Side-chain requirements of a minibinder directed at the thioesterase YbgC

The site considered here on the acyl-CoA thioester hydrolase YbgC poses a problem of mixed chemistry. An exposed strand edge offers backbone hydrogen bonds, while aromatic, aliphatic and charged side chains lie close together around it. A binder must cover the nonpolar surface and also compensate the polar groups that it removes from water. All structures and binding outcomes described here come from computation, and none has been measured.

The target sequence is: MSQPTSAESTLSVRVYYEDTDAGGVVFYANYLKFFERARTEWLRGLGVDQSRLAREDKRLFVVQGLDMAYRRPARLDDLLTIRSRVTRLGRASIHFAQRAERDGELLAEGQIQVCCVDSERMRPAGLPDFLRALLEFTQE

The starting design, a minibinder of 74 residues, is: SEAARARRLYAEGEVQRRVINLYGDFLDPTIEVNFFFKDDDGEDAEIDLEFNKDQFIEFFRDWMVIARQFGLLQ

This is the structural model for those sequences.
Amino acid sequence: MSQPTSAESTLSVRVYYEDTDAGGVVFYANYLKFFERARTEWLRGLGVDQSRLAREDKRLFVVQGLDMAYRRPARLDDLLTIRSRVTRLGRASIHFAQRAERDGELLAEGQIQVCCVDSERMRPAGLPDFLRALLEFTQE
Amino acid sequence: SEAARARRLYAEGEVQRRVINLYGDFLDPTIEVNFFFKDDDGEDAEIDLEFNKDQFIEFFRDWMVIARQFGLLQ
């Protein structure tokens, strides 16, 4: 059983040419792509299919706030470990602590506030009950 | 302007921390953006900006992934 129950989840990300500028360095904004993939895979590991949530429940997740700190650059062909942990669960929000590491060295970290929204009006909406229960269980 | 300076600092990799908070609904938001950096004397400095949706998208036009994270580009 490798599914997360209360602990930090991880995702390995290879830096591709598309992720870098002309100097071969990942620019700050691109860490958000890696963090988003990691959150998506974390939800998938819990059995949550975001495409189905949008289609059937009219629920999407969008970022409502972020606080990013940048320490060291990532470069082409680096293998990054993206570490993610839920730090707070609200009625319509999920707060994440996420960081990108290379060989144990911290490159960037962030606090990300994700909001569940009604996909038709793009307004905050409560987490579906099954999802809230599942997330509360994993918080212990 | 403060906005132009902040944008330049960000593009040049001189920002140490960036905070973005969206308030209101996502179709008509108020978005606060705070940039933290070291000034020319090496002291902690901060630029704080407030945008509507269109201003936020324009400010970050070279990094559209940012606005996309907030669901502002459909």
């Amino acid at each position: 059983m490798s599914q997360p129950t209360s602990a930090e989840s991880t995702l390995s990300v290879r830096v591709y040419y598309e992720d870098t500028d002309a100097g071969g360095v990942v620019f700050y904004a691109n860490y958000l792509k890696f963090f988003e993939r990691a959150r998506t895979e974390w939800l998938r590991g819990l059995g949550v299919d975001q495409s189905r949530l949008a289609r059937e429940d009219k629920r999407l997740f969008v970022v409502q706030g972020l606080d990013m700190a940048y320490r060291r650059p990532a470069r082409l062909d680096d293998l990054l470990t993206i570490r993610s942990r839920v730090t707070r669960l609200g009625r319509a929000s999920i707060h994440f602590a996420q960081r990108a590491e290379r060989d144990g060295e911290l490159l960037a970290e962030g606090q990300i506030q994700v909001c569940c929204v009604d996909s038709e009006r793009m307004r905050p909406a409560g987490l579906p009950d099954f999802l809230r229960a599942l997330l509360e269980f994993t918080q212990e | 302007s403060e906005a132009a300076r902040a944008r330049r600092l960000y593009a040049e990799g001189e920002v140490q921390r960036r905070v973005i908070n969206l308030y209101g609904d996502f179709l008509d938001p108020t978005i606060e953006v705070n940039f933290f950096f070291k000034d020319d004397d090496g002291e902690d400095a901060e630029i704080d900006l407030e945008f509507n949706k269109d201003q936020f998208i324009e400010f970050f036009r070279d990094w559209m992934v940012i606005a996309r994270q907030f669901g502002l580009l459909q």

In the starting model, the binder's first strand, from Q16 to L22, pairs with the target strand from Q64 to Y70. Binder Y10 and the following loop meet target F27 and Y28, binder F26 rests on a patch that includes target V62 and M122, and the binder's third helix reaches from target A29 to V63. Each variant is made from, and compared with, the best design so far, termed the incumbent.

The G13Q, R61K and W63Y variant is predicted to outperform the starting design in binding. Binder Q13 retains the backbone hydrogen bond that glycine makes to target Y28 and adds packing against target F27 and Y28. Binder Y63 still meets target F27 but gives up the tryptophan's contact with A29, and binder position 61 has no stable contact in either form. The new packing is a plausible source of the gain, although the substitutions are not separated here. All three are carried forward.

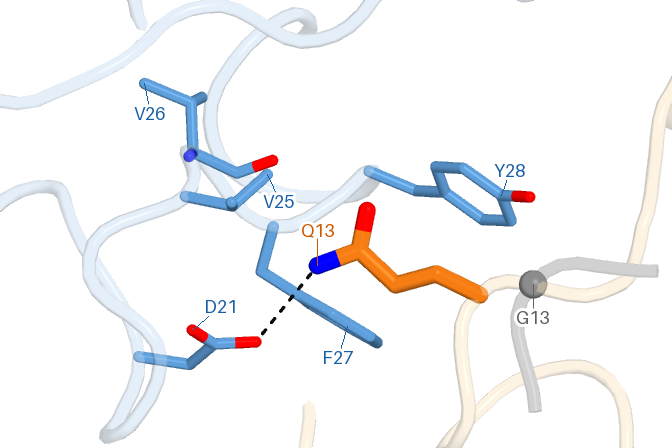
Binder G13Q near target F27 and Y28, with the old side chain in gray, the new one in orange and target residues in blue. In every panel, a dashed line is a polar contact in that particular model; the discussion ignores those that don't recur across predictions.

With Q16A, I66F and Q69P, predicted binding is greatly diminished, and no reliable pose emerges. In the incumbent, binder Q16 pairs with the backbone of target Y70, binder I66 rests on target A29, and binder Q69 hydrogen-bonds to target R39 and the V63 backbone. Proline lacks both a polar side chain and a backbone NH and may distort the third helix, but the other substitutions could also contribute. The incumbent is retained.

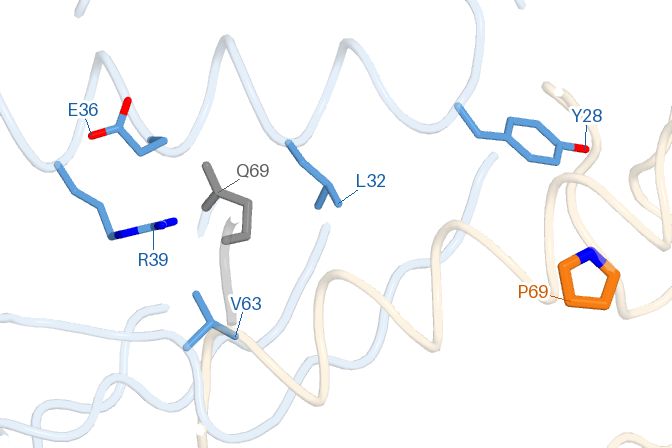
Binder Q69P, superimposed on the incumbent's pose, with target L32, E36, R39 and V63.

Setting Q13G, V15I and Y63F against the incumbent gives a large predicted advantage to the incumbent. The variant cannot be placed with confidence, so only the earlier contacts guide interpretation. Glycine removes the binder side chain that lies on target F27 and Y28, isoleucine enlarges a residue whose backbone bonds to Y28, and phenylalanine removes a hydroxyl from a ring touching F27. All three alter the approach to the same aromatic pair.

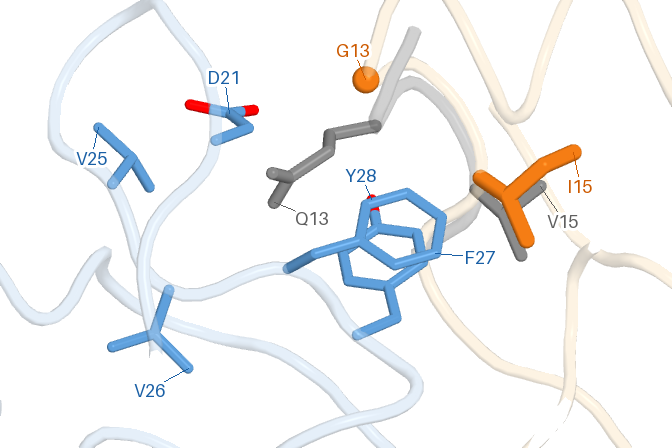
Binder Q13G and V15I, overlaid on the incumbent's pose, with target V26, F27 and Y28.

The model suggests that F26V leaves affinity for the target lower than before. Binder F26 spans target V62, Q64, C115, V117, M122 and P124, whereas valine reaches only M122. A new contact between binder F70 and target G65 does not make up the difference. Hydrophobicity alone therefore seems insufficient on this broad patch, which probably needs the reach of the ring, and F26 is kept.

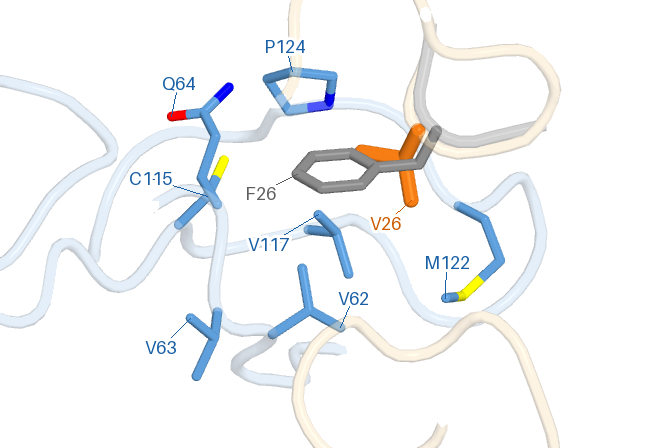
Binder F26V with target V62, Q64, C115, V117, M122 and P124.

Relative to the incumbent, the R17M, V19M and D25N variant is expected to bind far more weakly. Binder R17 forms a salt bridge with target D67, but methionine only grazes D67 and M68. Binder D25 likewise pairs with target R123, while asparagine finds no lasting partner. Binder M19 lies against target D67 as valine does. Loss of the charge pairs is the likeliest explanation, though their separate shares are unknown.

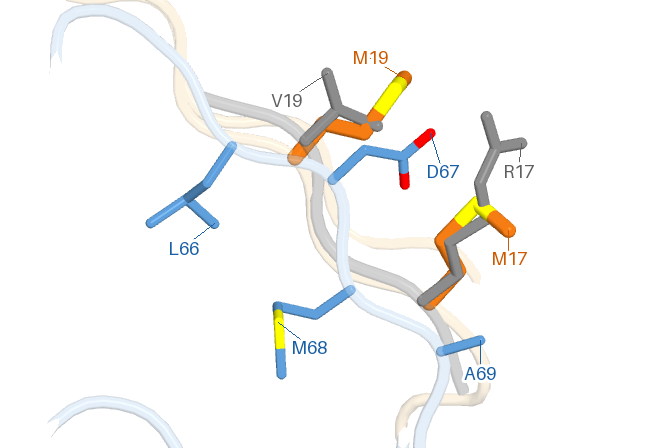
Binder R17M and V19M beside target L66, D67, M68 and A69.

The R18Y, V19I and I20H variant underperforms the incumbent by a wide margin in predicted binding and has no dependable pose. In the incumbent, binder R18 and I20 pair with the backbones of target M68 and L66, and binder V19 touches target D67. Binder I20 also lies against the target's L66, where a polar imidazole may be a poor replacement. Changing three consecutive residues could also unsettle the strand itself.

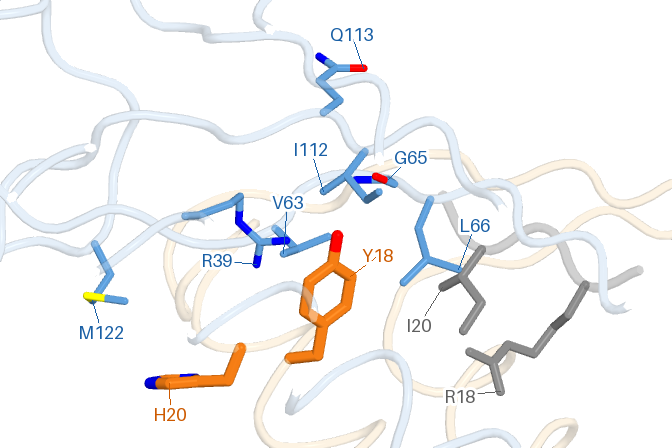
Binder R18Y and I20H, placed on the incumbent's pose, with target V63, G65 and L66.

With Y10E, computed binding is sharply diminished, and the binder has no well-defined placement. The ring of binder Y10, in the first helix, lies against target F27 and Y28. Glutamate removes that aromatic surface and brings a charge that is costly to desolvate, which probably suits this part of the target poorly.

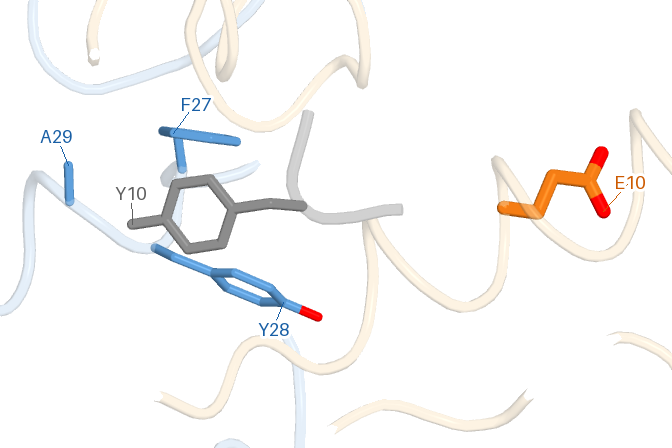
Binder Y10E, superimposed on the incumbent's pose, with target F27, Y28 and A29.

Between V15F and the incumbent, the predicted advantage lies heavily with the incumbent. Binder V15 contributes a backbone hydrogen bond to target Y28 from the loop just before the first strand. A phenyl ring may be too bulky for the loop conformation that this bond requires, but without a credible pose for the variant, crowding remains a conjecture.

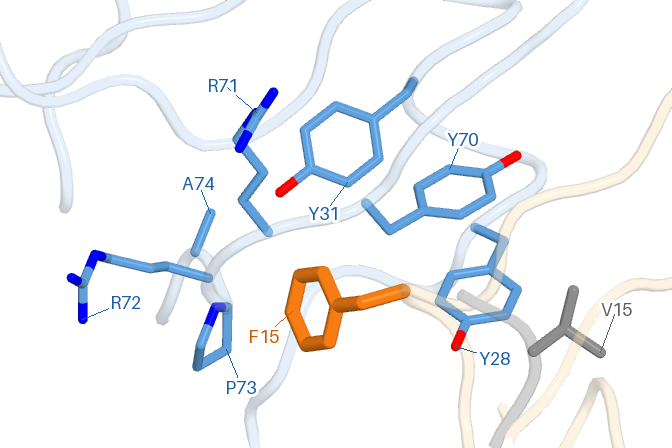
Binder V15F, overlaid on the incumbent's pose, with target Y28, Y31, Y70 and P73.

The model suggests that Q69L leaves affinity far lower than before, with no trustworthy arrangement of the complex. Binder Q69 sits against target L32, E36 and V63 and hydrogen-bonds to R39 and the V63 backbone. Leucine could in principle preserve the packing and the backbone bond, but its side chain offers nothing to the charged E36 and R39 of the target. The position appears to need a polar tip.

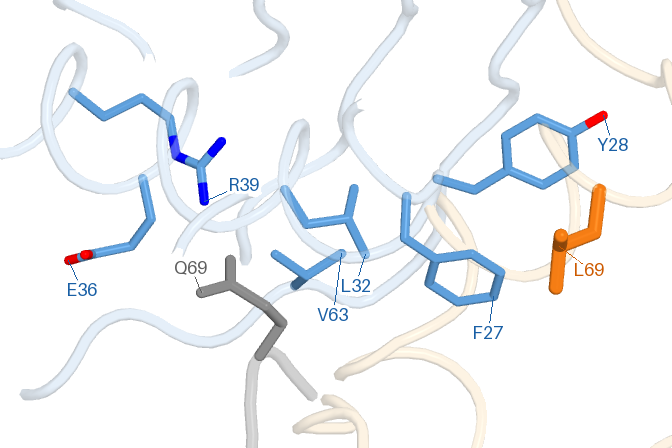
Binder Q69L, placed on the incumbent's pose, with target L32, E36, R39 and V63.

Compared with the incumbent, the Q16R, R18P and F26N variant is predicted to bind much more weakly, and its pose is unresolved. Binder Q16 and R18 pair with the backbones of target Y70 and M68, and proline, having no amide hydrogen, would be expected to interrupt that pairing. Asparagine meanwhile puts a small polar group where binder F26 covers target V62 and V117. Either change might suffice to explain the loss.

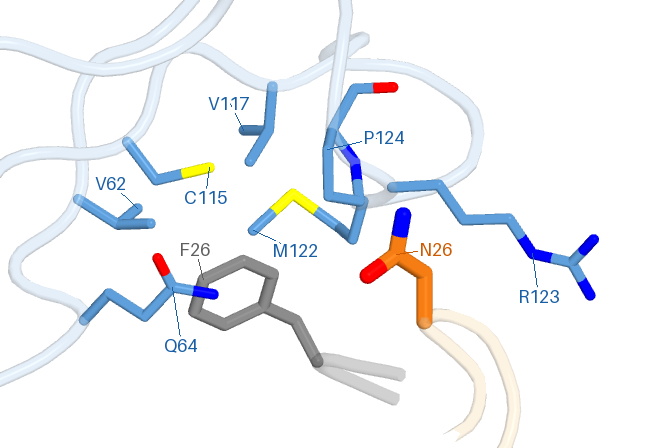
Binder F26N, superimposed on the incumbent's pose, with target V62, C115, V117 and M122.

The Q13F, Q16L and L22M variant falls far short of the incumbent in modelled binding. The replaced binder residues all make backbone hydrogen bonds, to target Y28, Y70 and Q64 respectively, and Q13 and L22 also supply packing. The new side chains do not inherently forbid those bonds, and no reliable pose is available, so the contacts do not identify the cause.

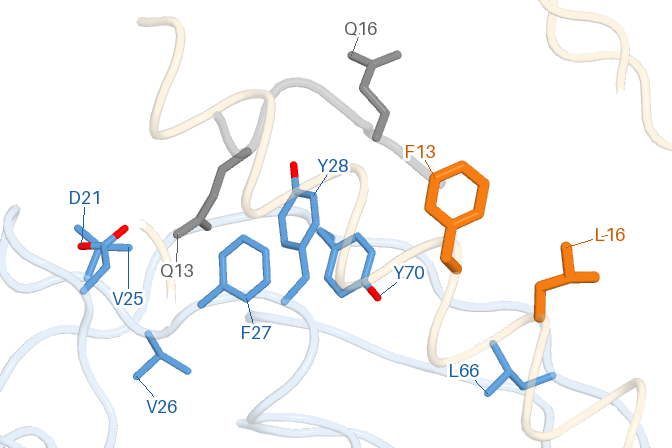
Binder Q13F and Q16L, overlaid on the incumbent's pose, with target F27, Y28 and Y70.

With E14D, R17Q and Y63F, predicted binding is much diminished and the binder's position is uncertain. In the incumbent, binder E14 only brushes target Y28, and binder Y63 rests on target F27. The clearest chemical loss is the charge with which binder R17 pairs with target D67. This agrees with the earlier variant containing R17M, although neither isolates the arginine.

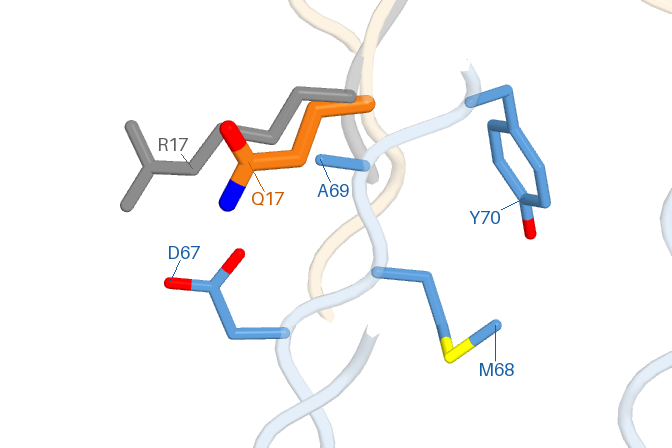
Binder R17Q, placed on the incumbent's pose, with target D67, M68, A69 and Y70.

A comparison of E14D, I20V and L27A with the incumbent strongly favors the incumbent in predicted binding. Binder V20 preserves both backbone pairing and packing with target L66, but binder D14 loses a faint contact with target Y28, and binder A27 no longer reaches target M122. Elsewhere, the backbone bonds from binder Q13 and V15 to target Y28 disappear, as does the bond from binder R18 to target Y70. Target Y28 instead gains a hydrogen bond with binder Y10 and packing with binder R18, while binder F70 meets target G65. The penalty may thus arise partly from a shift of the loop around binder position 14.

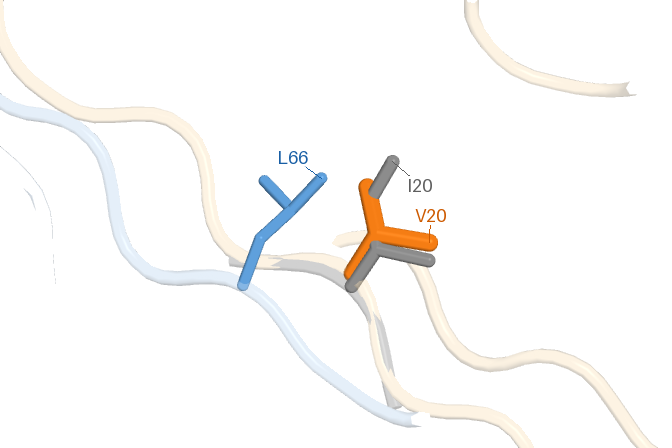
Binder I20V beside target L66.

The model suggests that Q13M leaves affinity much lower than before, and it finds no convincing pose. Methionine is similar in size to glutamine and might be expected to cover target F27 and Y28 equally well. The result suggests that the amide of binder Q13 matters, perhaps through hydrogen bonding or through its influence on the loop's shape.

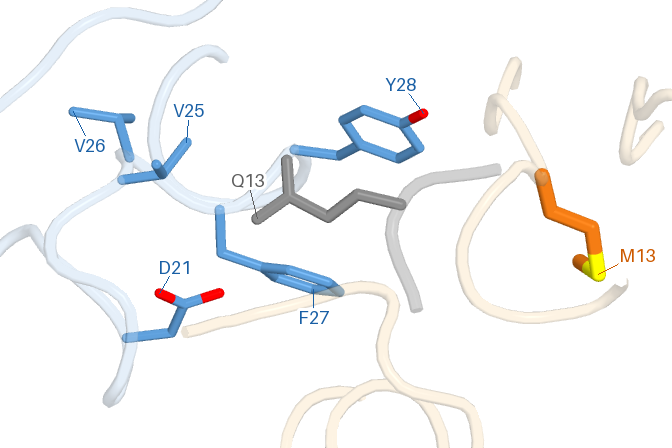
Binder Q13M, superimposed on the incumbent's pose, with target D21, V25, F27 and Y28.

Against the incumbent, the Q13G variant is computed to bind far more weakly and lacks a secure placement. This reversion removes the side chain that packs against target F27 and Y28 while leaving binder K61 and Y63 in place, so it isolates the importance of Q13 in this background. Glycine may also make the loop more flexible. Since the starting design does adopt a pose with G13, the severity probably depends on the accompanying residues.

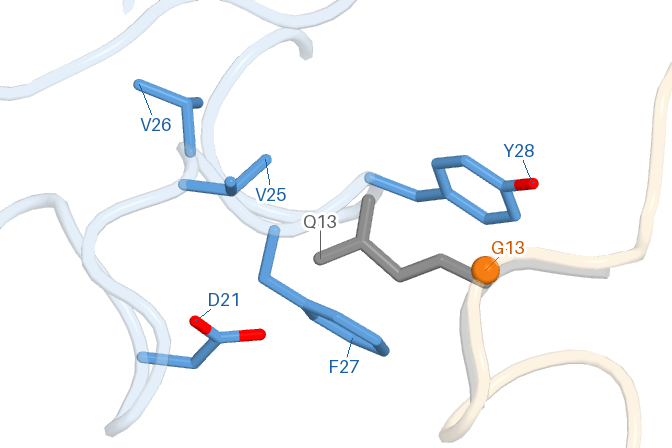
Binder Q13G, overlaid on the incumbent's pose, with target V25, V26, F27 and Y28.

The F26E variant greatly underperforms the incumbent in predicted binding, and no bound arrangement can be assigned with assurance. A carboxylate replaces the binder ring that covers the largely nonpolar patch of target V62, C115, V117, M122 and P124. The loss exceeds that with valine, as would be expected if the cost of burying a charge is added to the loss of packing.

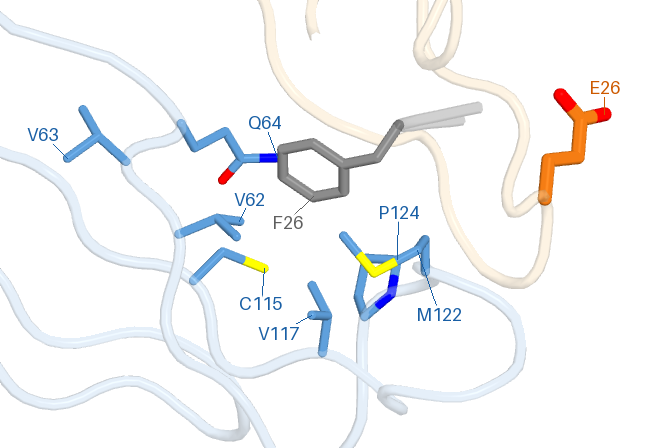
Binder F26E, placed on the incumbent's pose, with target V62, C115, V117, M122 and P124.

With R18L, predicted binding to the target is enhanced. Binder L18 keeps the backbone pairing with target M68 but gives up the arginine's hydrogen bond to target Y70. It gains no stable contact, so its own contacts do not explain the improvement. One possibility is that an uncharged side chain is easier to accommodate near the target's aromatic and aliphatic residues. R18L is carried forward into the new incumbent.

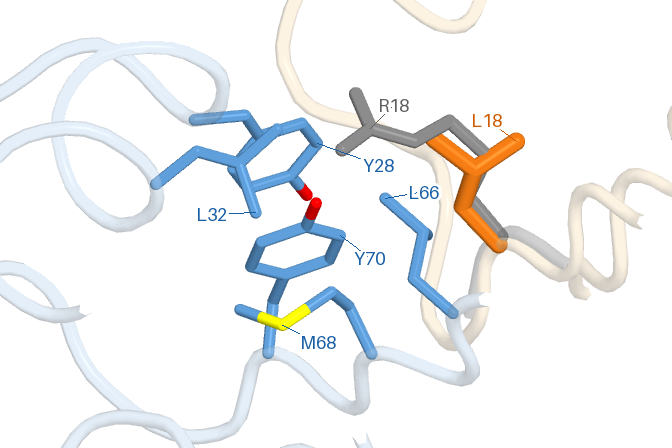
Binder R18L with target Y28, L32, L66, M68 and Y70.

Setting Y10F, L18M and Y63F against this incumbent gives an approximate tie in predicted binding. Binder F10 loses the tyrosine's hydrogen bond to the backbone of target A29, and its packing moves from target F27 and Y28 to Y28 and A29. Binder M18 maintains the pairing with target M68, and binder F63 touches target F27 and A29, as Y63 does in this incumbent. Both hydroxyls seem dispensable in this combination, although offsetting effects cannot be excluded. The substitutions are not adopted.

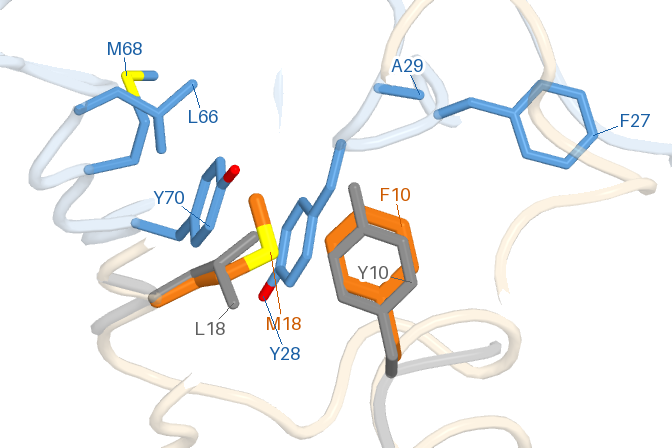
Binder Y10F and L18M with target F27, Y28, A29 and M68.

The model suggests that I20H leaves affinity far lower than before, with no reliable pose. Binder I20 engages target L66 through both backbone pairing and packing. Isoleucine is nonpolar and favors strand geometry, and histidine probably serves less well in both respects. Previously examined only alongside R18Y and V19I, this substitution is here sufficient by itself for a large predicted loss.

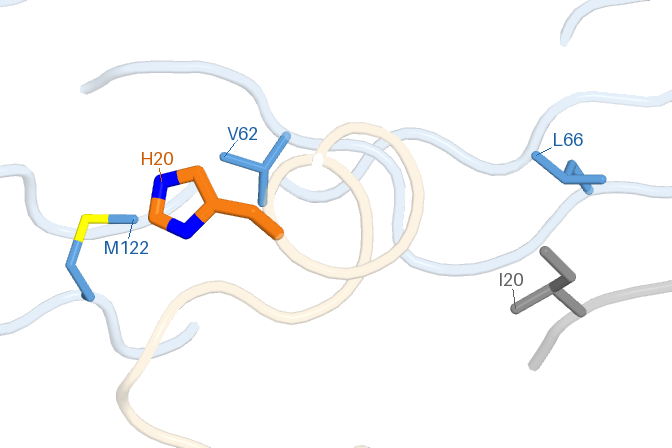
Binder I20H, superimposed on the incumbent's pose, with target V62, L66 and M122.

The best design overall carries G13Q, R18L, R61K and W63Y. It is predicted to bind far better than the starting design, and its interface is modelled with confidence.

Its sequence is: SEAARARRLYAEQEVQRLVINLYGDFLDPTIEVNFFFKDDDGEDAEIDLEFNKDQFIEFFKDYMVIARQFGLLQ

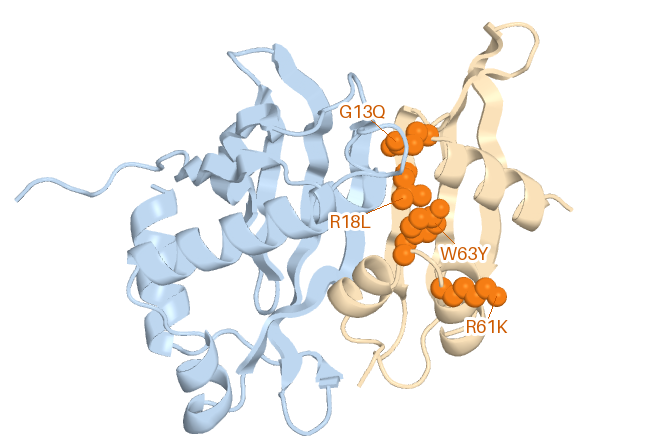
The final complex, with the target in pale blue, the binder in pale orange and the side chains introduced by G13Q, R18L, R61K and W63Y as orange spheres.

The predictions favor a binder whose strand, from position 16 to 22, pairs with the target edge from Q64 to Y70. On that strand they prefer isoleucine to histidine at position 20, opposite target L66, and leucine to arginine at position 18, where methionine also appears acceptable. They support keeping the charge pairs of binder R17 with target D67 and binder D25 with target R123, although that evidence comes only from combined substitutions.

Around the strand, target F27 and Y28 are best served in these models by an aromatic ring at binder position 10 and by glutamine at position 13, which in the final design also hydrogen-bonds to the backbone of target Y28. The patch around target V62, V117 and M122 favors a large nonpolar ring at binder position 26, and target E36 and R39 favor the polar glutamine at binder position 69. Within the binder, the predictions argue against a negative charge at positions 10 and 26, a small side chain at 26, glycine or methionine at 13, a bulky ring at 15, leucine at 69 and, less directly, proline where the backbone pairs with the target.